The target is a bacterial DUF488 domain-containing protein.

Target sequence: MLREAGLSETVKKGIPREHCIYVARKRGNDEIAPSDDLYRDFDERKKRLESEYGKGSDEAHNRAFLECDYERRFRENILKDPEAMKKLESISARSGTREIYLVCYEGRSKACHRRILLRMAEELFAAEIVIEGIEPKAKRTGTME

Starting binder: QLSPAERARQRRLFARIARVVFDVIFEAGADDSESQREIRRRARRRLSEQRAEDGFDPAVAERLTDTLIRRYYRLLNQ

Predicted structure:
């Protein structure tokens, strides 16, 4: 099973480190982490929105995620990078015989690229996945998810 | 209905098909949608060369190849 967790959640639930794949930038899996360009654009937008919605707020974070077109940009970066695709395939295969958690800093109420990776692993590599956090979508009905 | 061993075998077969398909896509250049027919042809040929080793049902391998190519380009163009 391929799952997700926030970093704090891994500690709280006692998830063993050997079951965790850390997908935050500079944690050893940069092939499947956000690029510097994408992170910078997202962070700049988030900081502007924090003046309106509050520092560290879900609203500022999730709006910035949509406004920088994060899902499309991140997905394209993974699909076009052979090393990213090989890593995602390997993780997907390993999840067939054990519990694997994709881990980064965000909790369940904040959009995160780990859920994009989970959907891609399901679609392209037939991983069985569990998503527990928010997945905001651009402008189909004007709703955030 | 599938045993754990049968599920594991199916996952290994799927992984081999996916690896061939994505290797062919990257060799051809992922951005070139005009080459999807050529990608399909190359992947099918490469998989037919491997079938003696893997024991794939040829019809299953063809359907999965087509599905994976469609999913890849759909995701890329979203």
């Amino acid at each position: 099973m391929l799952r997700e967790a926030g970093l704090s959640e891994t500690v709280k639930k006692g998830i063993p480190r050997e079951h965790c794949i850390y997908v935050a930038r500079k944690r050893g899996n940069d092939e499947i982490a956000p690029s510097d360009d994408l992170y910078r654009d997202f962070d700049e937008r988030k900081k502007r929105l924090e003046s309106e919605y509050g520092k560290g707020s879900d609203e500022a974070h999730n709006r910035a995620f949509l406004e920088c077109d994060y899902e499309r940009r991140f997905r394209e970066n993974i699909l076009k990078d052979p090393e990213a695709m090989k890593k995602l395939e390997s993780i997907s295969a390993r999840s067939g015989t054990r519990e694997i958690y994709l881990v980064c800093y965000e909790g369940r109420s904040k959009a995160c690229h780990r859920r994009i990776l989970l959907r891609m692993a399901e679609e392209l590599f037939a991983a069985e996945i569990v998503i527990e956090g928010i997945e905001p979508k651009a402008k189909r009905t004007g709703t955030m998810e | 209905q599938l045993s754990p061993a049968e599920r594991a075998r199916q996952r290994r077969l799927f992984a081999r098909i996916a690896r061939v398909v994505f290797d062919v896509i990257f060799e051809a250049g992922a951005d070139d949608s005009e080459s999807q027919r050529e990608i399909r042809r190359r992947a099918r040929r490469r998989l037919s060369e491997q079938r003696a080793e893997d024991g794939f049902d040829p019809a299953v391998a063809e359907r999965l190849t087509d599905t994976l190519i469609r999913r890849y380009y759909r995701l890329l163009n979203q």

Every structure and outcome here was computed, and none was measured in an experiment.

The first mutant swapped the binder's Phe14 to Met and tied with the starting design on predicted affinity. Phe14 had rested against the target's Leu124, Phe125 and Ala126; Met kept the latter two, and binder Arg11 traded its hydrogen bond to target Gly96 for contact with Ala126. A flexible hydrophobic chain apparently served as well as a ring.

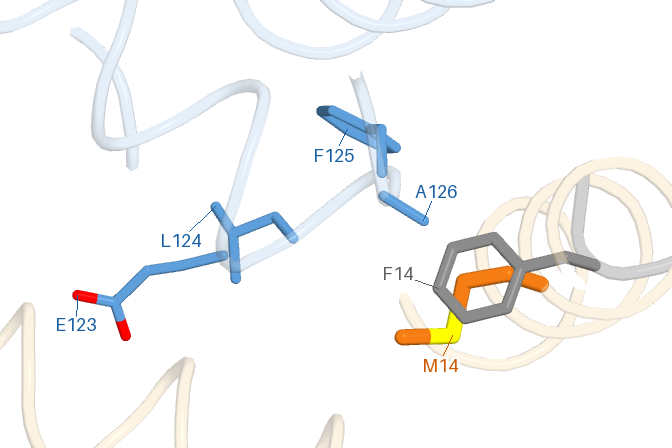
Phe14 to Met near target residues 123 to 126, with the old side chain gray, the new one orange and the target blue. Each close-up shows one of several predicted models, with close polar atoms joined by dashes; the text follows the consensus of the predictions, so the two can differ.

Swapping Phe26 to His and Phe56 to Ile made predicted binding stronger. In the first helix, His26 kept Phe's contacts with target Pro82 and Met85, gave up packing against Leu79 and Lys80, and hydrogen-bonded to Leu79's backbone. Loop position 56 had no steady target contact either way. A ring that both packs and hydrogen-bonds is a plausible explanation, though neither swap was tested alone. This mutant became the incumbent.

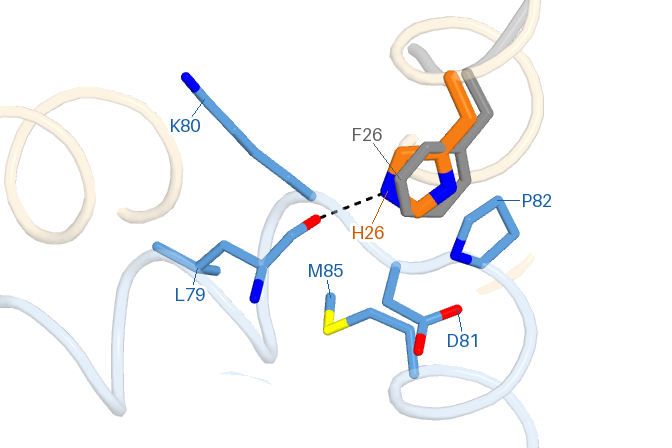
Phe26 to His beside target Leu79, Lys80, Pro82 and Met85.

Carrying Glu34 to Leu, the binder was expected to hold about as well as the incumbent. Neither side chain at this second-helix position engaged the target, so removing the charge seemed to matter little.

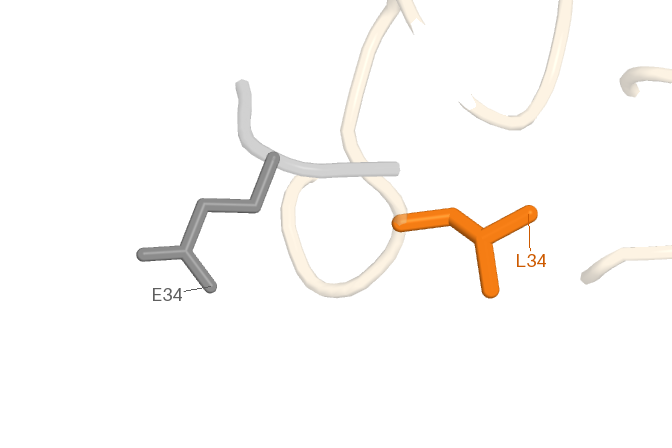
Glu34 to Leu, with the old binder overlaid on the new pose and no target residue nearby.

Phe22 to Tyr pushed predicted binding essentially nowhere. The ring still lay against the target's hydrophobic Met85, Leu124 and Phe125, and the added hydroxyl allowed a hydrogen bond to Leu124's backbone. Binder Leu68 lost contact with Leu124, however, and the cost of drawing a hydroxyl out of water may also have offset the bond.

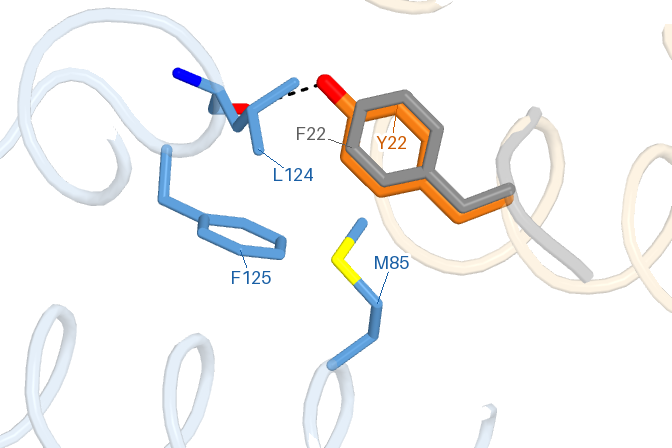
Phe22 to Tyr beside target Met85, Leu124 and Phe125.

With Arg19 to Tyr and Arg74 to Gly, the modelled grip was far looser than before. No reliable pose emerged. Arg19 had only grazed target Glu89, whereas Arg74, in the third helix, had formed a salt bridge with target Glu123. Glycine cannot make that bridge and tends to destabilize helices, but Tyr19 may have contributed too.

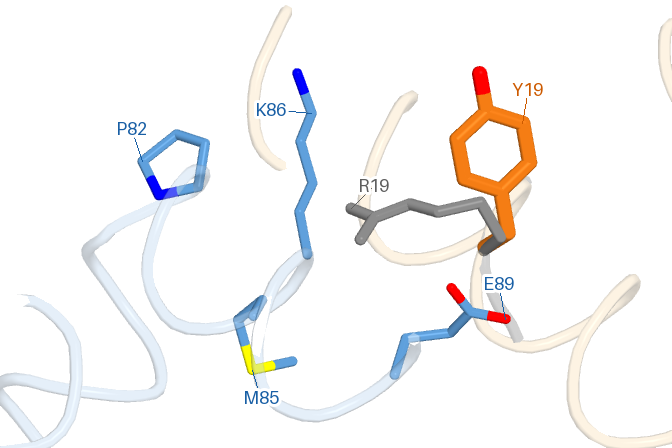
Arg19 to Tyr, overlaid on the earlier pose, near target Pro82, Met85, Lys86 and Glu89.

The Phe22 to Arg mutant lost heavily to the incumbent on predicted affinity and could not be placed with confidence. The swap put a charge where Phe had covered target Met85, Leu124 and Phe125. Burying a charge among nonpolar side chains is costly, which probably explains why this patch accepted Tyr but not Arg.

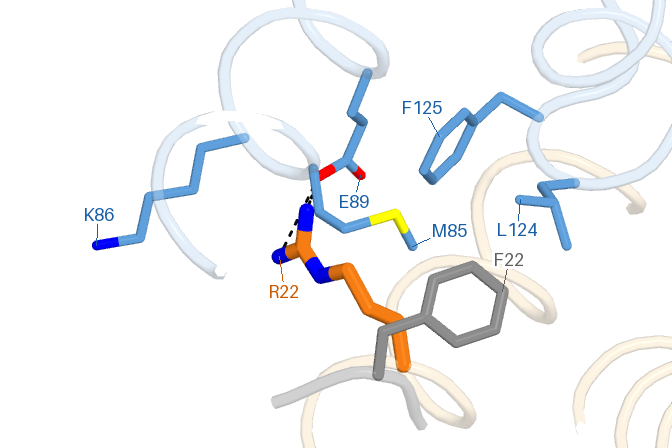
Phe22 to Arg near target Met85, Lys86, Glu89, Leu124 and Phe125.

In the prediction, Ala15 to Gly left binding about the same. This first-helix alanine had only brushed target Glu89 and Phe125, and glycine still brushed Glu89. The missing methyl group had apparently contributed little.

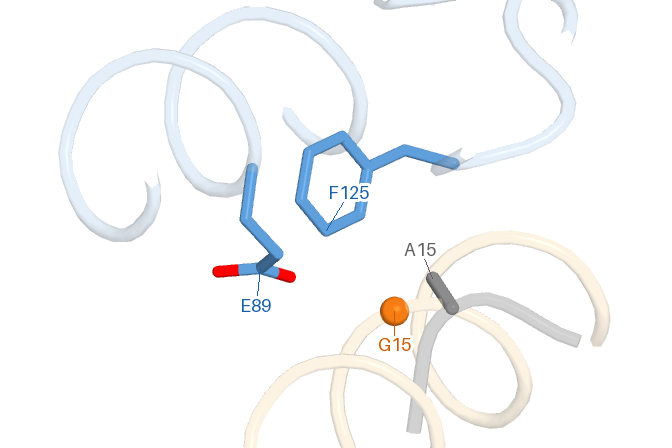
Ala15 to Gly near target Glu89 and Phe125.

With Arg19 to Lys, the binder was expected to be neither stronger nor weaker than the incumbent. The faint contact with target Glu89 disappeared, while binder Asp31 picked up contact with target Lys80. Arg19 had bridged to Glu89 in the starting design, but by now that pairing appeared dispensable.

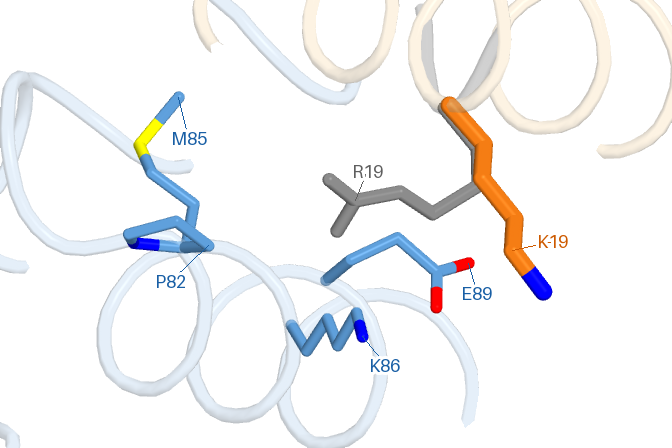
Arg19 to Lys near target Pro82, Met85, Lys86 and Glu89.

Arg44 to Leu pushed predicted binding upward. Neither residue at this second-helix position made steady contact with the target, so the contacts did not explain the gain. An effect on the binder's own fold was possible. The mutant became the incumbent, carrying Leu44 alongside His26 and Ile56.

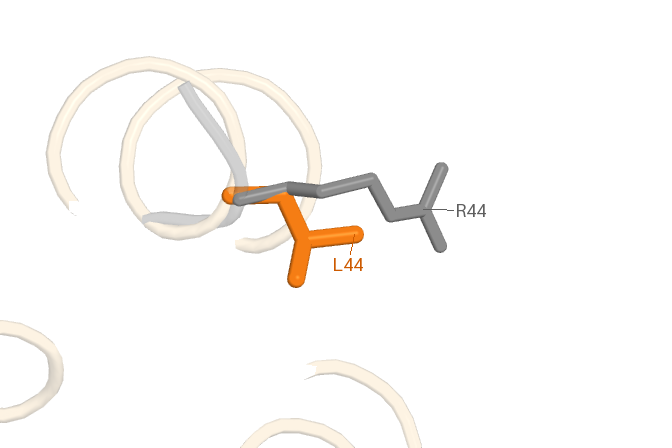
Arg44 to Leu, with no target residue close enough to show.

After Ser48 to Ala and Leu64 to Asp, the computed grip was much looser. No dependable pose was found, although neither original residue had steadily touched the target. Aspartate is charged and a poor helix former, so at position 64 it may have disturbed the third helix or the binder's core.

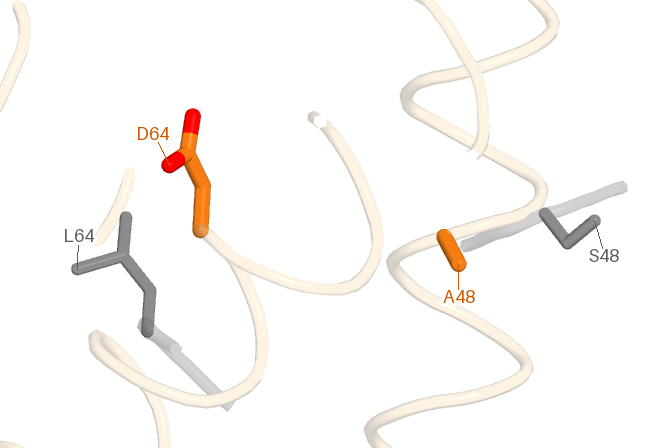
Ser48 to Ala and Leu64 to Asp, overlaid on the earlier pose, with no target residue nearby.

Against the incumbent, the mutant combining Phe22 to Val and Ala30 to Pro tied on predicted affinity. The smaller Val22 reached target Met85 but no longer Leu124 or Phe125, and binder Tyr72 lost contact with Met85. Loop residue Pro30 touched target Lys80, which alanine had not. Either that compensated, or the large ring was unnecessary.

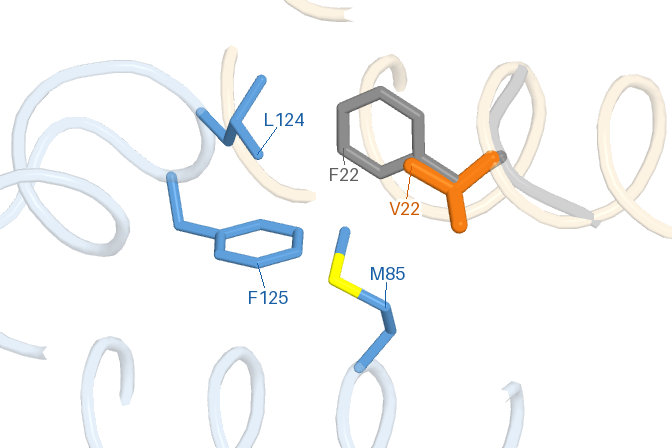
Phe22 to Val near target Met85, Leu124 and Phe125.

Phe14 to Met with Leu76 to Tyr made predicted binding far weaker. The binder adopted a different pose. Its Leu76 had nestled against target Glu76, Leu79 and Lys80, whereas Tyr76 hydrogen-bonded to target Asn62 and lay against Ile134. Met14 left target Phe125 and Ala126 and only skimmed Arg45 and Glu67. Since Met14 had been tolerated in the starting design, the likelier cause was a tyrosine too bulky for the original site.

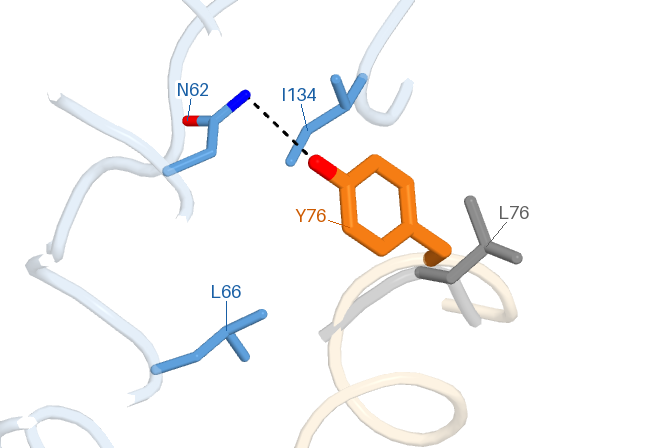
Leu76 to Tyr, with the old binder overlaid on the new pose, near target Asn62, Leu66 and Ile134.

Carrying Ala30 to Pro and Ser48 to Ala, the binder was expected to match the incumbent. Pro30 again touched target Lys80 without evident benefit, and position 48 stayed out of the interface. Tolerance of Ala48 here pointed to Asp64 as the source of the earlier loss.

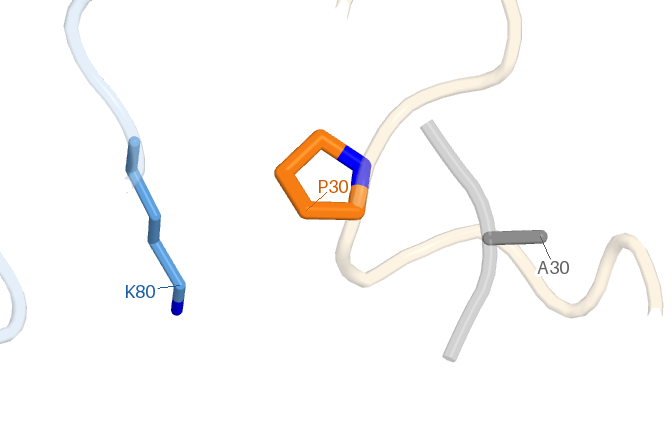
Ala30 to Pro, with the old binder overlaid on the new pose, beside target Lys80.

His26 to Met with Leu75 to Val pushed predicted binding sharply downward. Met26 still touched target Pro82 and Met85 but lacked histidine's hydrogen bond to Leu79. In the third helix, Leu75 had lain against target Arg75, Glu123 and Leu124, with its backbone hydrogen-bonded to Arg75. The shorter Val75 touched only Arg75 and Leu79 and lost that bond. Either swap, or both, could have been responsible.

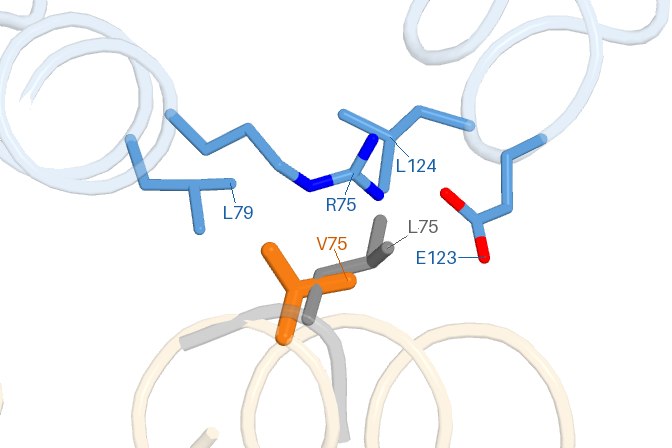
Leu75 to Val near target Arg75, Leu79, Glu123 and Leu124.

With Arg11 to Lys and Leu75 to Val, the modelled grip was looser than the incumbent's. Arg11 had touched target Ala126 and formed a salt bridge with Glu128, while Lys11 merely grazed Ala93, Gly96 and Thr97. Binder Arg7 also lost its bridge to Glu128, and binder Phe14 and Ala18 lost some packing. Val75 this time kept leucine's contacts and added target Leu79 and Met120. The first helix's loosened hold may therefore explain the drop, though valine, a weaker helix former, could share the blame.

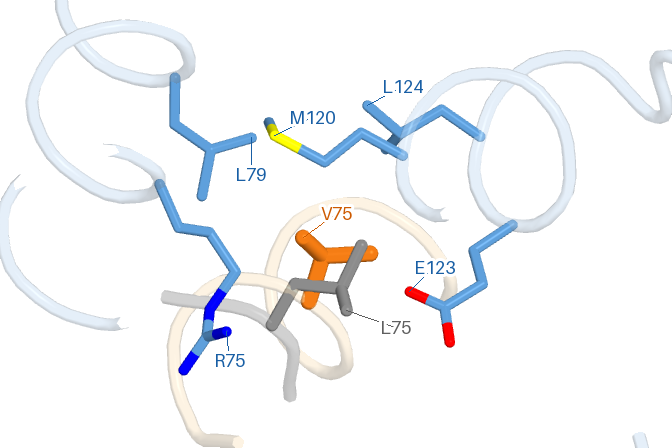
Leu75 to Val near target Arg75, Leu79, Met120, Glu123 and Leu124.

Phe22 to Val alone tied with the incumbent on predicted affinity. Val22 again kept target Met85 while giving up Leu124 and Phe125, and binder Tyr72 again lost Met85. The earlier tie thus seemed not to depend on Pro30: a small nonpolar side chain sufficed here.

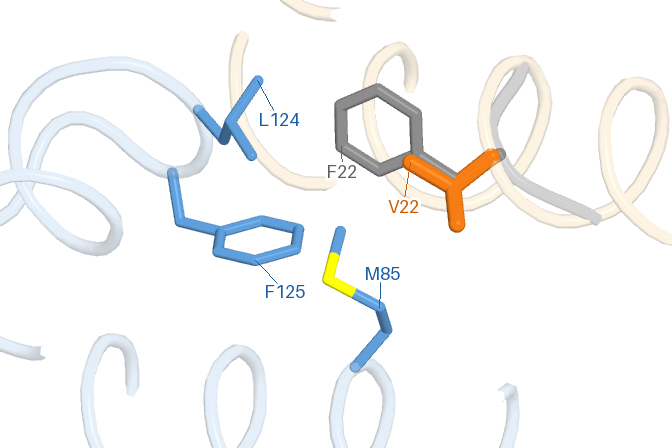
Phe22 to Val near target Met85, Leu124 and Phe125.

The best design overall carried Phe26 to His, Arg44 to Leu and Phe56 to Ile. It had a confidently modelled interface and was predicted to bind more strongly than the starting design.

Final binder: QLSPAERARQRRLFARIARVVFDVIHEAGADDSESQREIRRRALRRLSEQRAEDGIDPAVAERLTDTLIRRYYRLLNQ

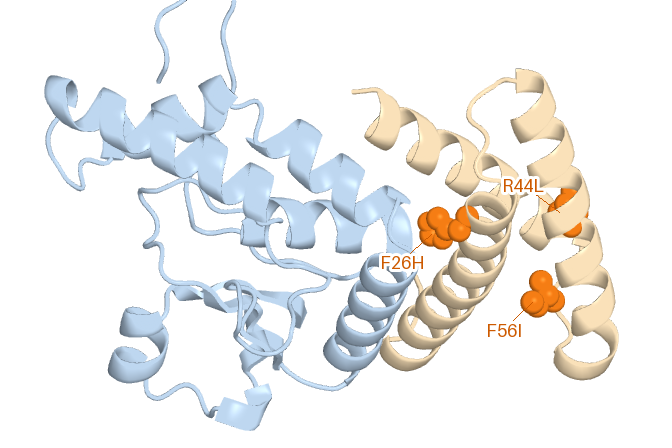
The final complex, with the target pale blue, the binder pale orange and the changed side chains as orange spheres.

The predictions favored a binder whose first and third helices covered the target's hydrophobic Leu79, Met85, Leu124 and Phe125. Binder positions 14, 18, 22, 72, 75 and 76 supplied that cover. Position 14 accepted Phe or Met, and position 22 accepted Phe, Tyr or Val. Leucine remained the safest choice at 75 and 76, although their replacements were tested only in pairs.

Around this patch, the favored design hydrogen-bonded to the target's Leu79 backbone through His26 and Tyr72, and to its Glu123 backbone through Arg71. It also met the target's acidic residues with arginines, pairing Arg7 and Arg11 with Glu128, and Arg74 with Glu123. Away from the interface, Leu44 helped for reasons the contacts did not reveal.

The clearest thing to avoid was arginine at position 22. Paired swaps also warned against Tyr at 76, Asp at 64, and giving up Arg11, His26 or Arg74. Extra contacts, such as those of Tyr22 and Pro30, did not by themselves improve predicted binding.